The target was a DUF6881 domain-containing protein from Archangiaceae.

Target sequence: MRYSAVRWLHPGQDFPVLLLSEHDDAGWEQRKVDVYRDGRVGFADAQEAHETQLACVRIPGLDDVAKEMAFDPTVLTREEFEHHWARRKSGGTDYWKSVLRSHGRTPGP

Starting nanobody: QLQLVESGGGLVQAGGSMRLSCAASRNIDDFTVGWHRQAPGKQRELVAKIIGDRTYYADSVKGRFTISRDNTKNTVYLQMNSLKVEDTAVYYCAAFDDETGEIYWGQGTQVTVSS

Computed backbone of the complex, before any changes:
């Protein structure tokens, strides 16, 4: 299993700005948390989906993601991902705004 | 509007070094800045980029190229060491404004590595 945080740099309110993901070794997304600029959260796994869905294609490695100027990928530990996953149903709270700040983005209005 | 002006390109022998500069018309501290290159008959590719304190390098240049910025001069550099003939390309500076989603390109500077 591999764990990543990808900042998605854009001005909008209608797309995520931070993408938290768990992938298997073949590159298939197993769980995700999509974080919006205002702290709203979408999440998905094999059993449930809220405001997003699992990718239906294999995800490129982080070096390939980094080739896009709009994306800023970093590696997460399993423990970091599990901490976020456990809070997936608490969207719009100060927790998620603090998560955005820790990844170098100030939450917008 | 943002303008980017590249300089420092030219002819260099294989194994040599060269530094490219990208001067911005205003402060770019909060921009993602990258160097791309396009060799004849090939697609433009990202070579290096800098976002805050993080850097990315294409595998083909890791350990040989270094991107850096001097925010007091609104300038980003690409230090290219151990140059190879396959590094021959037009090099473009790019700055991505994450507040607007706009990307700005410089005019390009030719780098030619002779064997």
């Amino acid at each position: 299993m591999r764990y990543s945080a990808v900042r998605w740099l854009h001005p909008g309110q209608d797309f995520p700005v931070l993408l938290l993901s768990e992938h298997d070794d073949a590159g298939w997304e197993q769980r995700k948390v999509d974080v919006y600029r205002d702290g709203r959260v979408g999440f998905a796994d094999a059993q449930e989906a809220h405001e997003t869905q699992l990718a239906c294609v294999r995800i490129p490695g982080l070096d390939d993601v980094a080739k896009e100027m709009a994306f800023d990928p970093t590696v997460l530990t399993r423990e970091e991902f599990e901490h976020h996953w456990a809070r997936r149903k608490s969207g719009g709270t100060d927790y998620w705004k603090s998560v955005l700040r820790s990844h170098g983005r100030t939450p917008g209005p | 509007q943002l303008q980017l002006v590249e300089s420092g390109g030219g002819l260099v022998q294989a194994g040599g070094s060269m530094r490219l500069s990208c001067a911005a018309s205003r402060n770019i501290d909060d921009f993602t800045v990258g160097w791309h290159r396009q060799a004849p008959g090939k697609q433009r590719e990202l070579v290096a980029k800098i976002i805050g304190d993080r850097t990315y390098y294409a595998d083909s240049v890791k350990g040989r190229f270094t991107i850096s910025r001097d925010n007091t001069k609104n300038t980003v550099y690409l230090q290219m060491n151990s140059l190879k003939v396959e590094d021959t390309a037009v090099y473009y500076c790019a700055a991505f404004d994450d507040e607007t989603g706009e990307i700005y390109w410089g005019q390009g500077t030719q780098v030619t590595v002779s064997s």

All structures and effects on binding described here were computed predictions, not measurements.

The first design changed G to E at position 101, in the binder's CDR3, where glycine had only grazed target P11. The modelled interaction got stronger, making this the best design so far. Glutamate lay against target H10 and P11, probably covering surface that glycine could not reach.

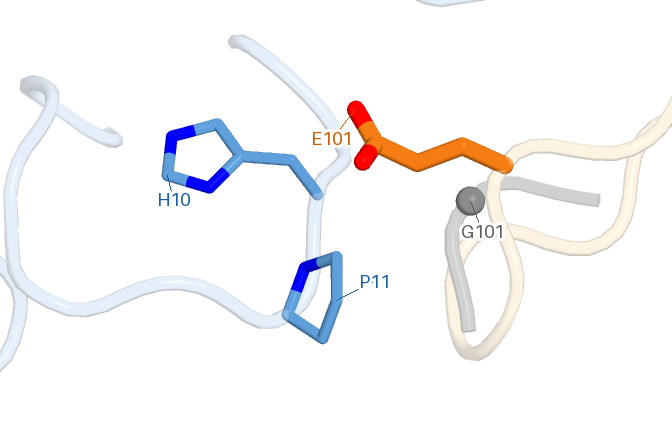
G to E at position 101, with the old residue gray, the new one orange, and target H10 and P11 blue. Here and below, any dashes link polar atoms that lie close in one sampled model; some don't hold up in repeat predictions, and the text doesn't count them.

In CDR2 came Y to M at position 56. The tyrosine had rested on target A66 and P73, hydrogen bonding to D72 and the P73 backbone. Methionine was predicted to destabilize the complex severely and was dropped. The binder could not be placed reliably, perhaps for want of the ring and its hydroxyl.

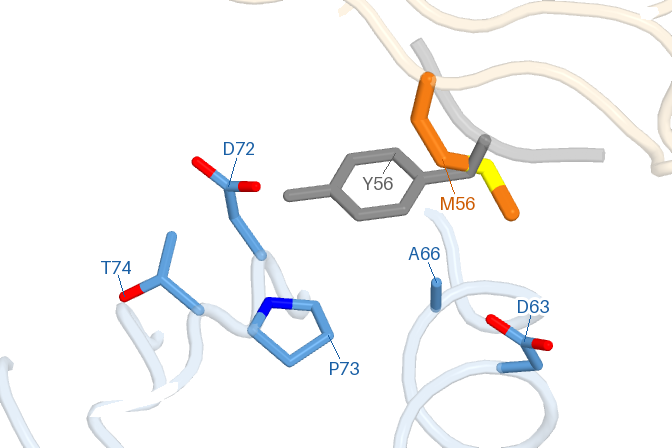
Y to M at position 56, with target A66, D72 and P73.

V to L at position 33 altered a CDR1 residue that only brushed target M69. Predicted affinity held level, and valine stayed. Leucine was just as peripheral, so its extra carbon apparently added nothing.

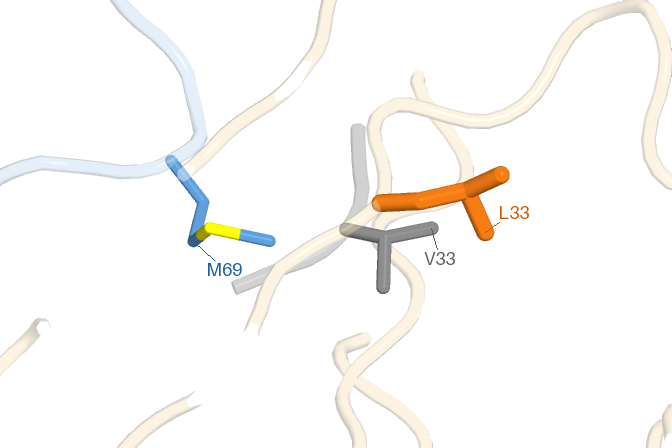
V to L at position 33, with target M69.

R to L at position 54 replaced a CDR2 arginine that formed a salt bridge with target D72 and touched T74, though it sat near the target's like-charged R7. Expected affinity fell sharply, so arginine was kept. No dependable binding mode emerged, suggesting that the salt bridge outweighed any repulsion.

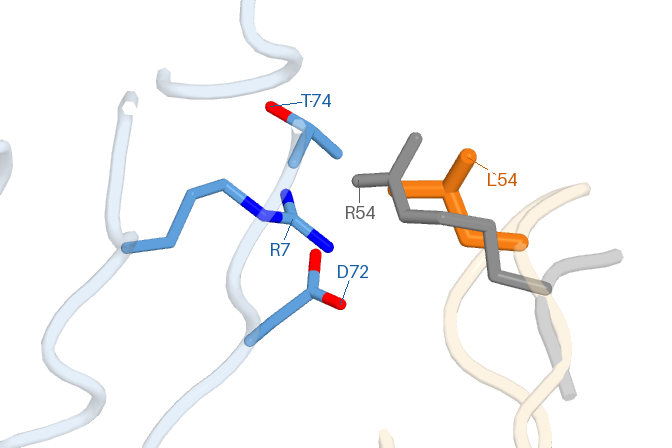
R to L at position 54, with target R7, D72 and T74.

The next design combined T to I at position 32, G to V at position 34 and E to D at position 101. The threonine had pressed on target M69, the glycine had skimmed it, and the glutamate had met target H10 and P11. The modelled interaction became far weaker, and the set was discarded. The binder's placement was uncertain; crowding around M69 was possible, but no substitution could be singled out.

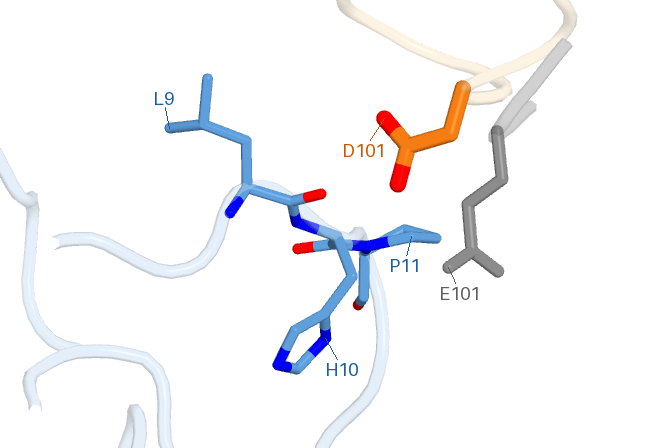
E to D at position 101, overlaid on the earlier design's pose, with target L9, H10 and P11.

D to Y at position 30 came with I to L at position 51 and E to G at position 101. The aspartate had no stable partner, the isoleucine touched target D72, and the glutamate touched target H10 and P11. Together they were expected to reduce affinity greatly, and none was kept. Tyrosine reached target R105 and leucine stayed on D72, but glycine gave up the earlier packing, which probably explained part of the loss.

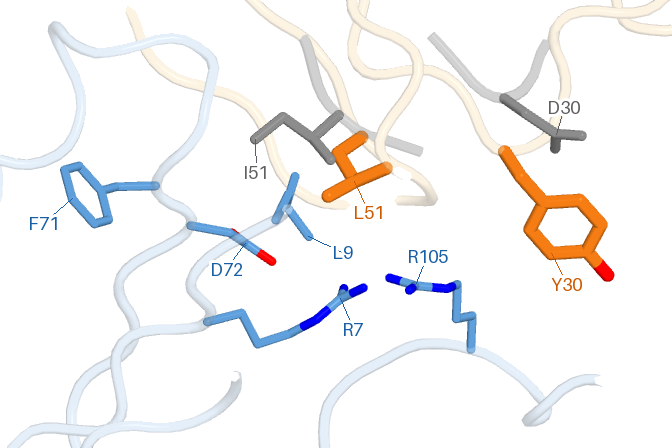
I to L at position 51 and D to Y at position 30, with target D72 and R105.

Y to L at position 56 revisited the tyrosine lying across target A66, D72 and P73. This was predicted to destabilize the complex, and tyrosine remained. Leucine hardly reached those residues. Binder L46 and R54 gained contacts, but binder K49 left target M69 and binder K62 lost its salt bridge to target D63. As with methionine, hydrophobicity alone seemed insufficient.

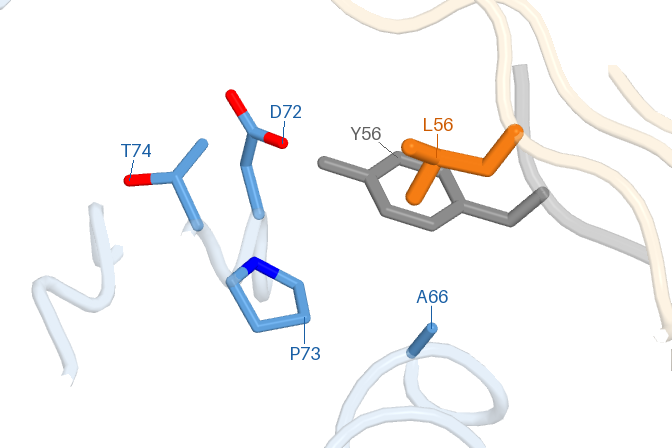
Y to L at position 56, with target A66, D72 and P73.

In CDR3, D to L at position 98 replaced an aspartate resting against target L9. The modelled interaction weakened drastically, and the substitution was rejected. No trustworthy pose was found, so the contacts offered no explanation.

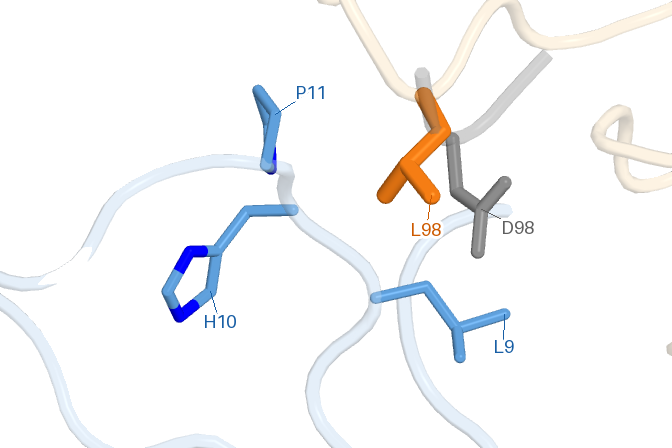
D to L at position 98, with target L9, H10 and P11.

Another design joined F to Y at position 96, E to S at position 99 and E to Q at position 102. The phenylalanine had nestled among target L9, M69 and A70; binder E99 grazed target P11, and binder E102 had no lasting contact. The combination was predicted to stabilize the complex and became the best design so far. Tyrosine preserved the packing and added a hydrogen bond to the L9 backbone, while the others stayed marginal. That bond may have helped, as may the reduced negative charge.

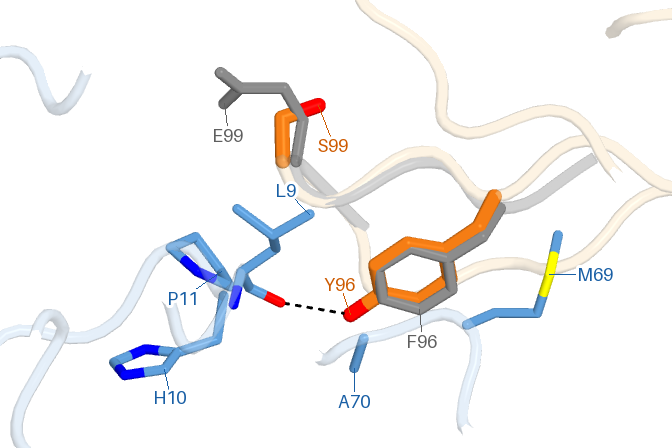
F to Y at position 96 and E to S at position 99, with target L9, P11, M69 and A70.

Then came T to Q at position 32, V to I at position 33 and Y to R at position 56. The threonine had touched target M69, the valine only faintly so, and the tyrosine had engaged target A66, D72 and P73. Predicted affinity dropped steeply, and all were abandoned. Glutamine bonded to the target backbone at M69 and F71, isoleucine remained peripheral, and arginine paired with target D63 but lacked the D72 hydrogen bond. The new polar contacts perhaps could not make up for the tyrosine, though its role was not isolated.

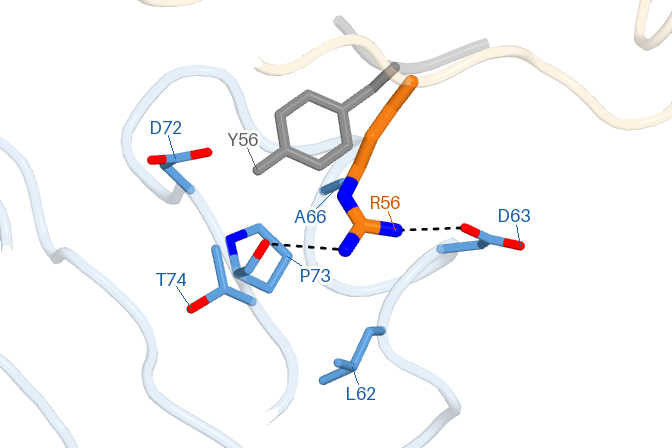
Y to R at position 56, with target D63, A66, D72 and P73.

A to M at position 94 enlarged a residue that scarcely met target M69. The modelled interaction was much weaker, so alanine stayed. Methionine did contact M69, but binder Y96 lost its packing against target L9, and binder D98 lost a salt bridge to target R105. The added bulk may have displaced CDR3.

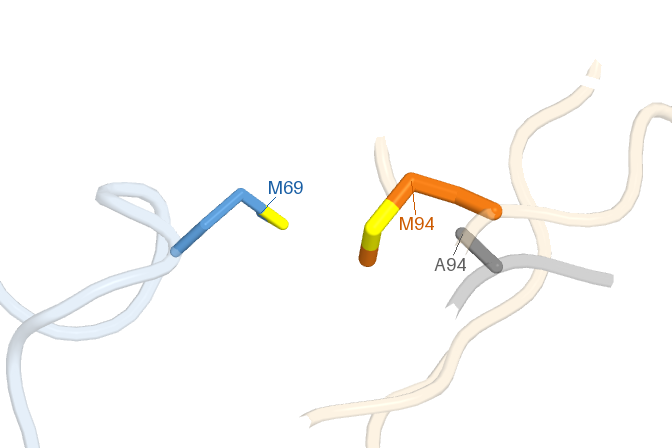
A to M at position 94, with target M69.

V to L at position 33, still on the fringe of target M69, was then tried alongside the updated CDR3. Expected affinity was essentially unchanged, and valine was retained. Leucine again made little contact, and the bridge from binder D98 to target R105 disappeared at no evident cost.

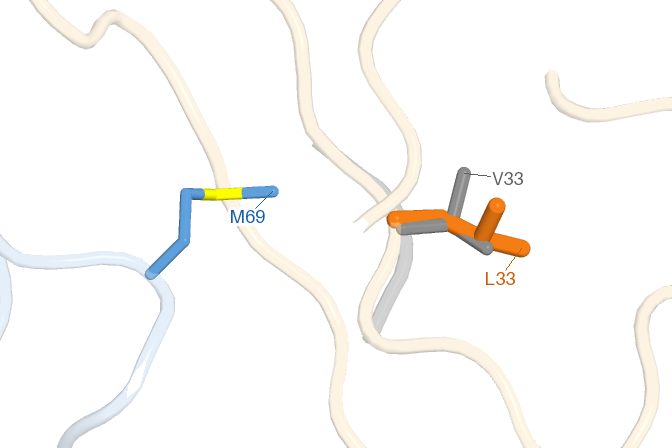
V to L at position 33, beside target M69.

D to W at position 98 replaced the aspartate that now touched target L9 and paired with R105. This was expected to enhance affinity and gave the best design so far. Tryptophan spanned target L9, R105 and P107, while binder D30 took over the R105 salt bridge and binder T32 bonded to the target's M69 backbone. Given the leucine result, the broad aromatic ring probably mattered more than simple hydrophobicity.

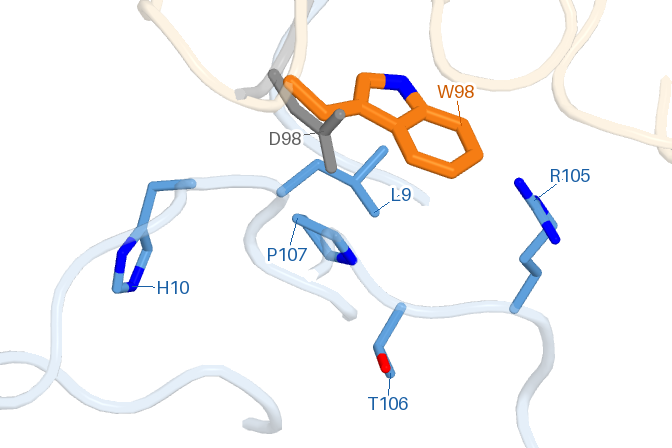
D to W at position 98, with target L9, R105 and P107.

D to H at position 30 was combined with A to S at position 95 and S to G at position 99. The aspartate had paired with target R105, while the others lightly touched target M69 and P11, respectively. The modelled interaction weakened, and the design was set aside. Histidine found no steady partner and the other contacts stayed faint, making the lost salt bridge a plausible but unproven cause.

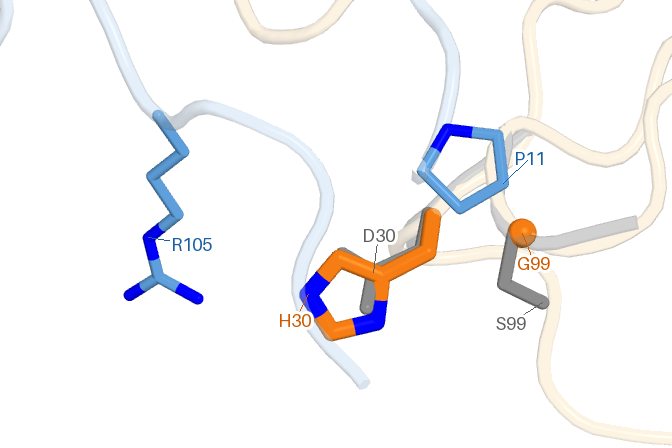
D to H at position 30 and S to G at position 99, with target P11 and R105.

D to E at position 29 lengthened a CDR1 residue at the edge of target R105. Predicted stability hardly moved, so aspartate stayed. Glutamate carried the same charge and engaged no further, which likely explained the tie.

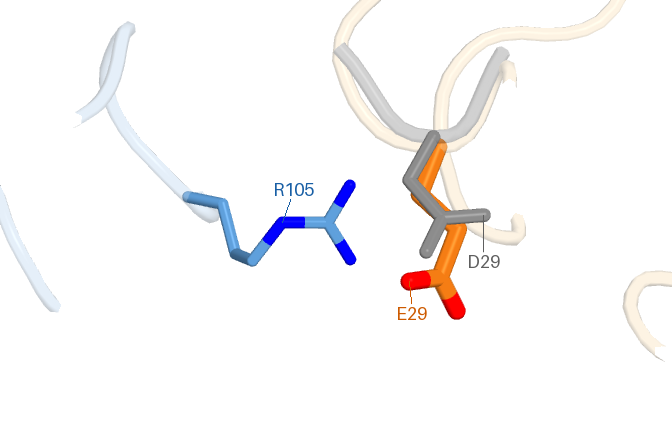
D to E at position 29, with target R105.

V to F at position 33 arrived with K to R at position 49 and I to V at position 51. The valine had brushed target M69, and the isoleucine had leaned on target L9 and D72. The lysine had touched target A66 and M69 and bonded to the backbone of A66, E68 and F71. The set was predicted to destabilize the complex and was not adopted. Positions 33 and 51 kept their contacts. Arginine gained a salt bridge to D72 but lost E68 and M69, while binder Y56 released D72 and binder H36 released M69. Lysine's compact tip possibly suited this backbone site better, although the other substitutions could have contributed.

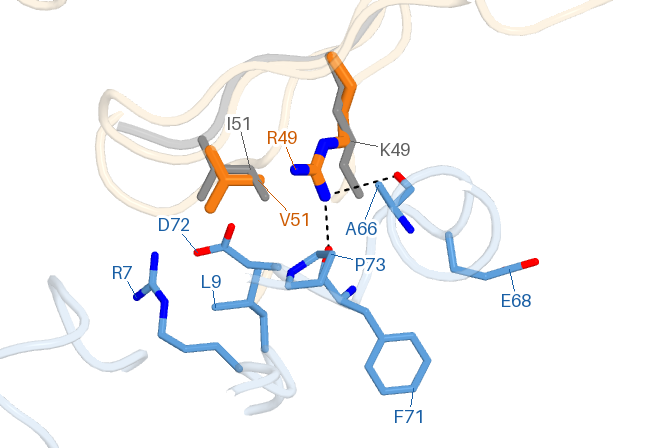
K to R at position 49 and I to V at position 51, with target A66, E68, F71 and D72.

D to Y at position 30 was tried with R to L at position 54 and E to N at position 101. The aspartate had paired with target R105; the arginine had engaged target D72, T74 and the H103 backbone; the glutamate had covered target H10 and P11. Expected affinity was greatly reduced, and none was carried forward. The binder shifted: tyrosine met target G108, leucine met R105, asparagine only skimmed P11, and binder Y56 lost its hydrogen bonds. Removing the salt bridges together may have unmoored it.

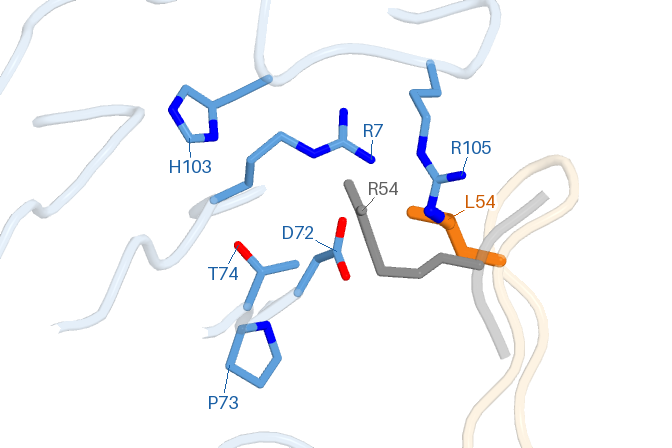
R to L at position 54, with target D72, H103 and R105.

The best design overall carried F to Y at position 96, D to W at position 98, E to S at position 99, G to E at position 101 and E to Q at position 102. Its modelled interaction was far stronger than at the start, and its interface was predicted with confidence.

Final sequence: QLQLVESGGGLVQAGGSMRLSCAASRNIDDFTVGWHRQAPGKQRELVAKIIGDRTYYADSVKGRFTISRDNTKNTVYLQMNSLKVEDTAVYYCAAYDWSTEQIYWGQGTQVTVSS

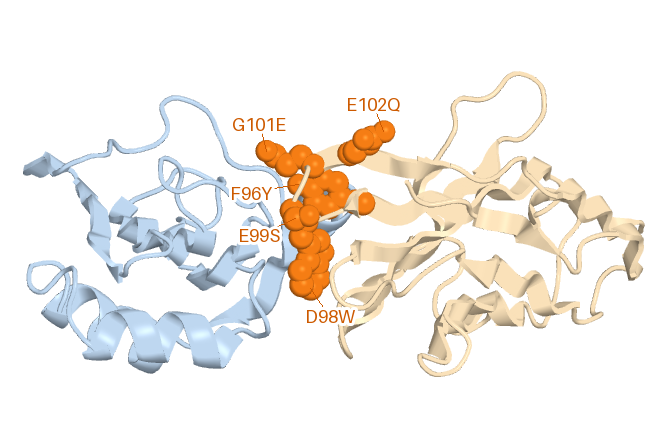
The final complex, with the target pale blue, the binder pale orange and the substituted side chains as orange spheres.

For this target, the predictions favored a preserved CDR2: binder K49 bonding to the target backbone, R54 pairing with target D72, and Y56 supplying a ring and hydroxyl beside target D72 and P73. In CDR3 they favored aromatics at 96 and 98 around target L9, and glutamate at 101 against target H10 and P11, supported in CDR1 by an acidic D30 facing target R105. They disfavored aliphatic replacements at binder positions 54, 56 and 98, and extra bulk at 94 beside target M69, which binder T32, H36, K49 and Y96 already surrounded.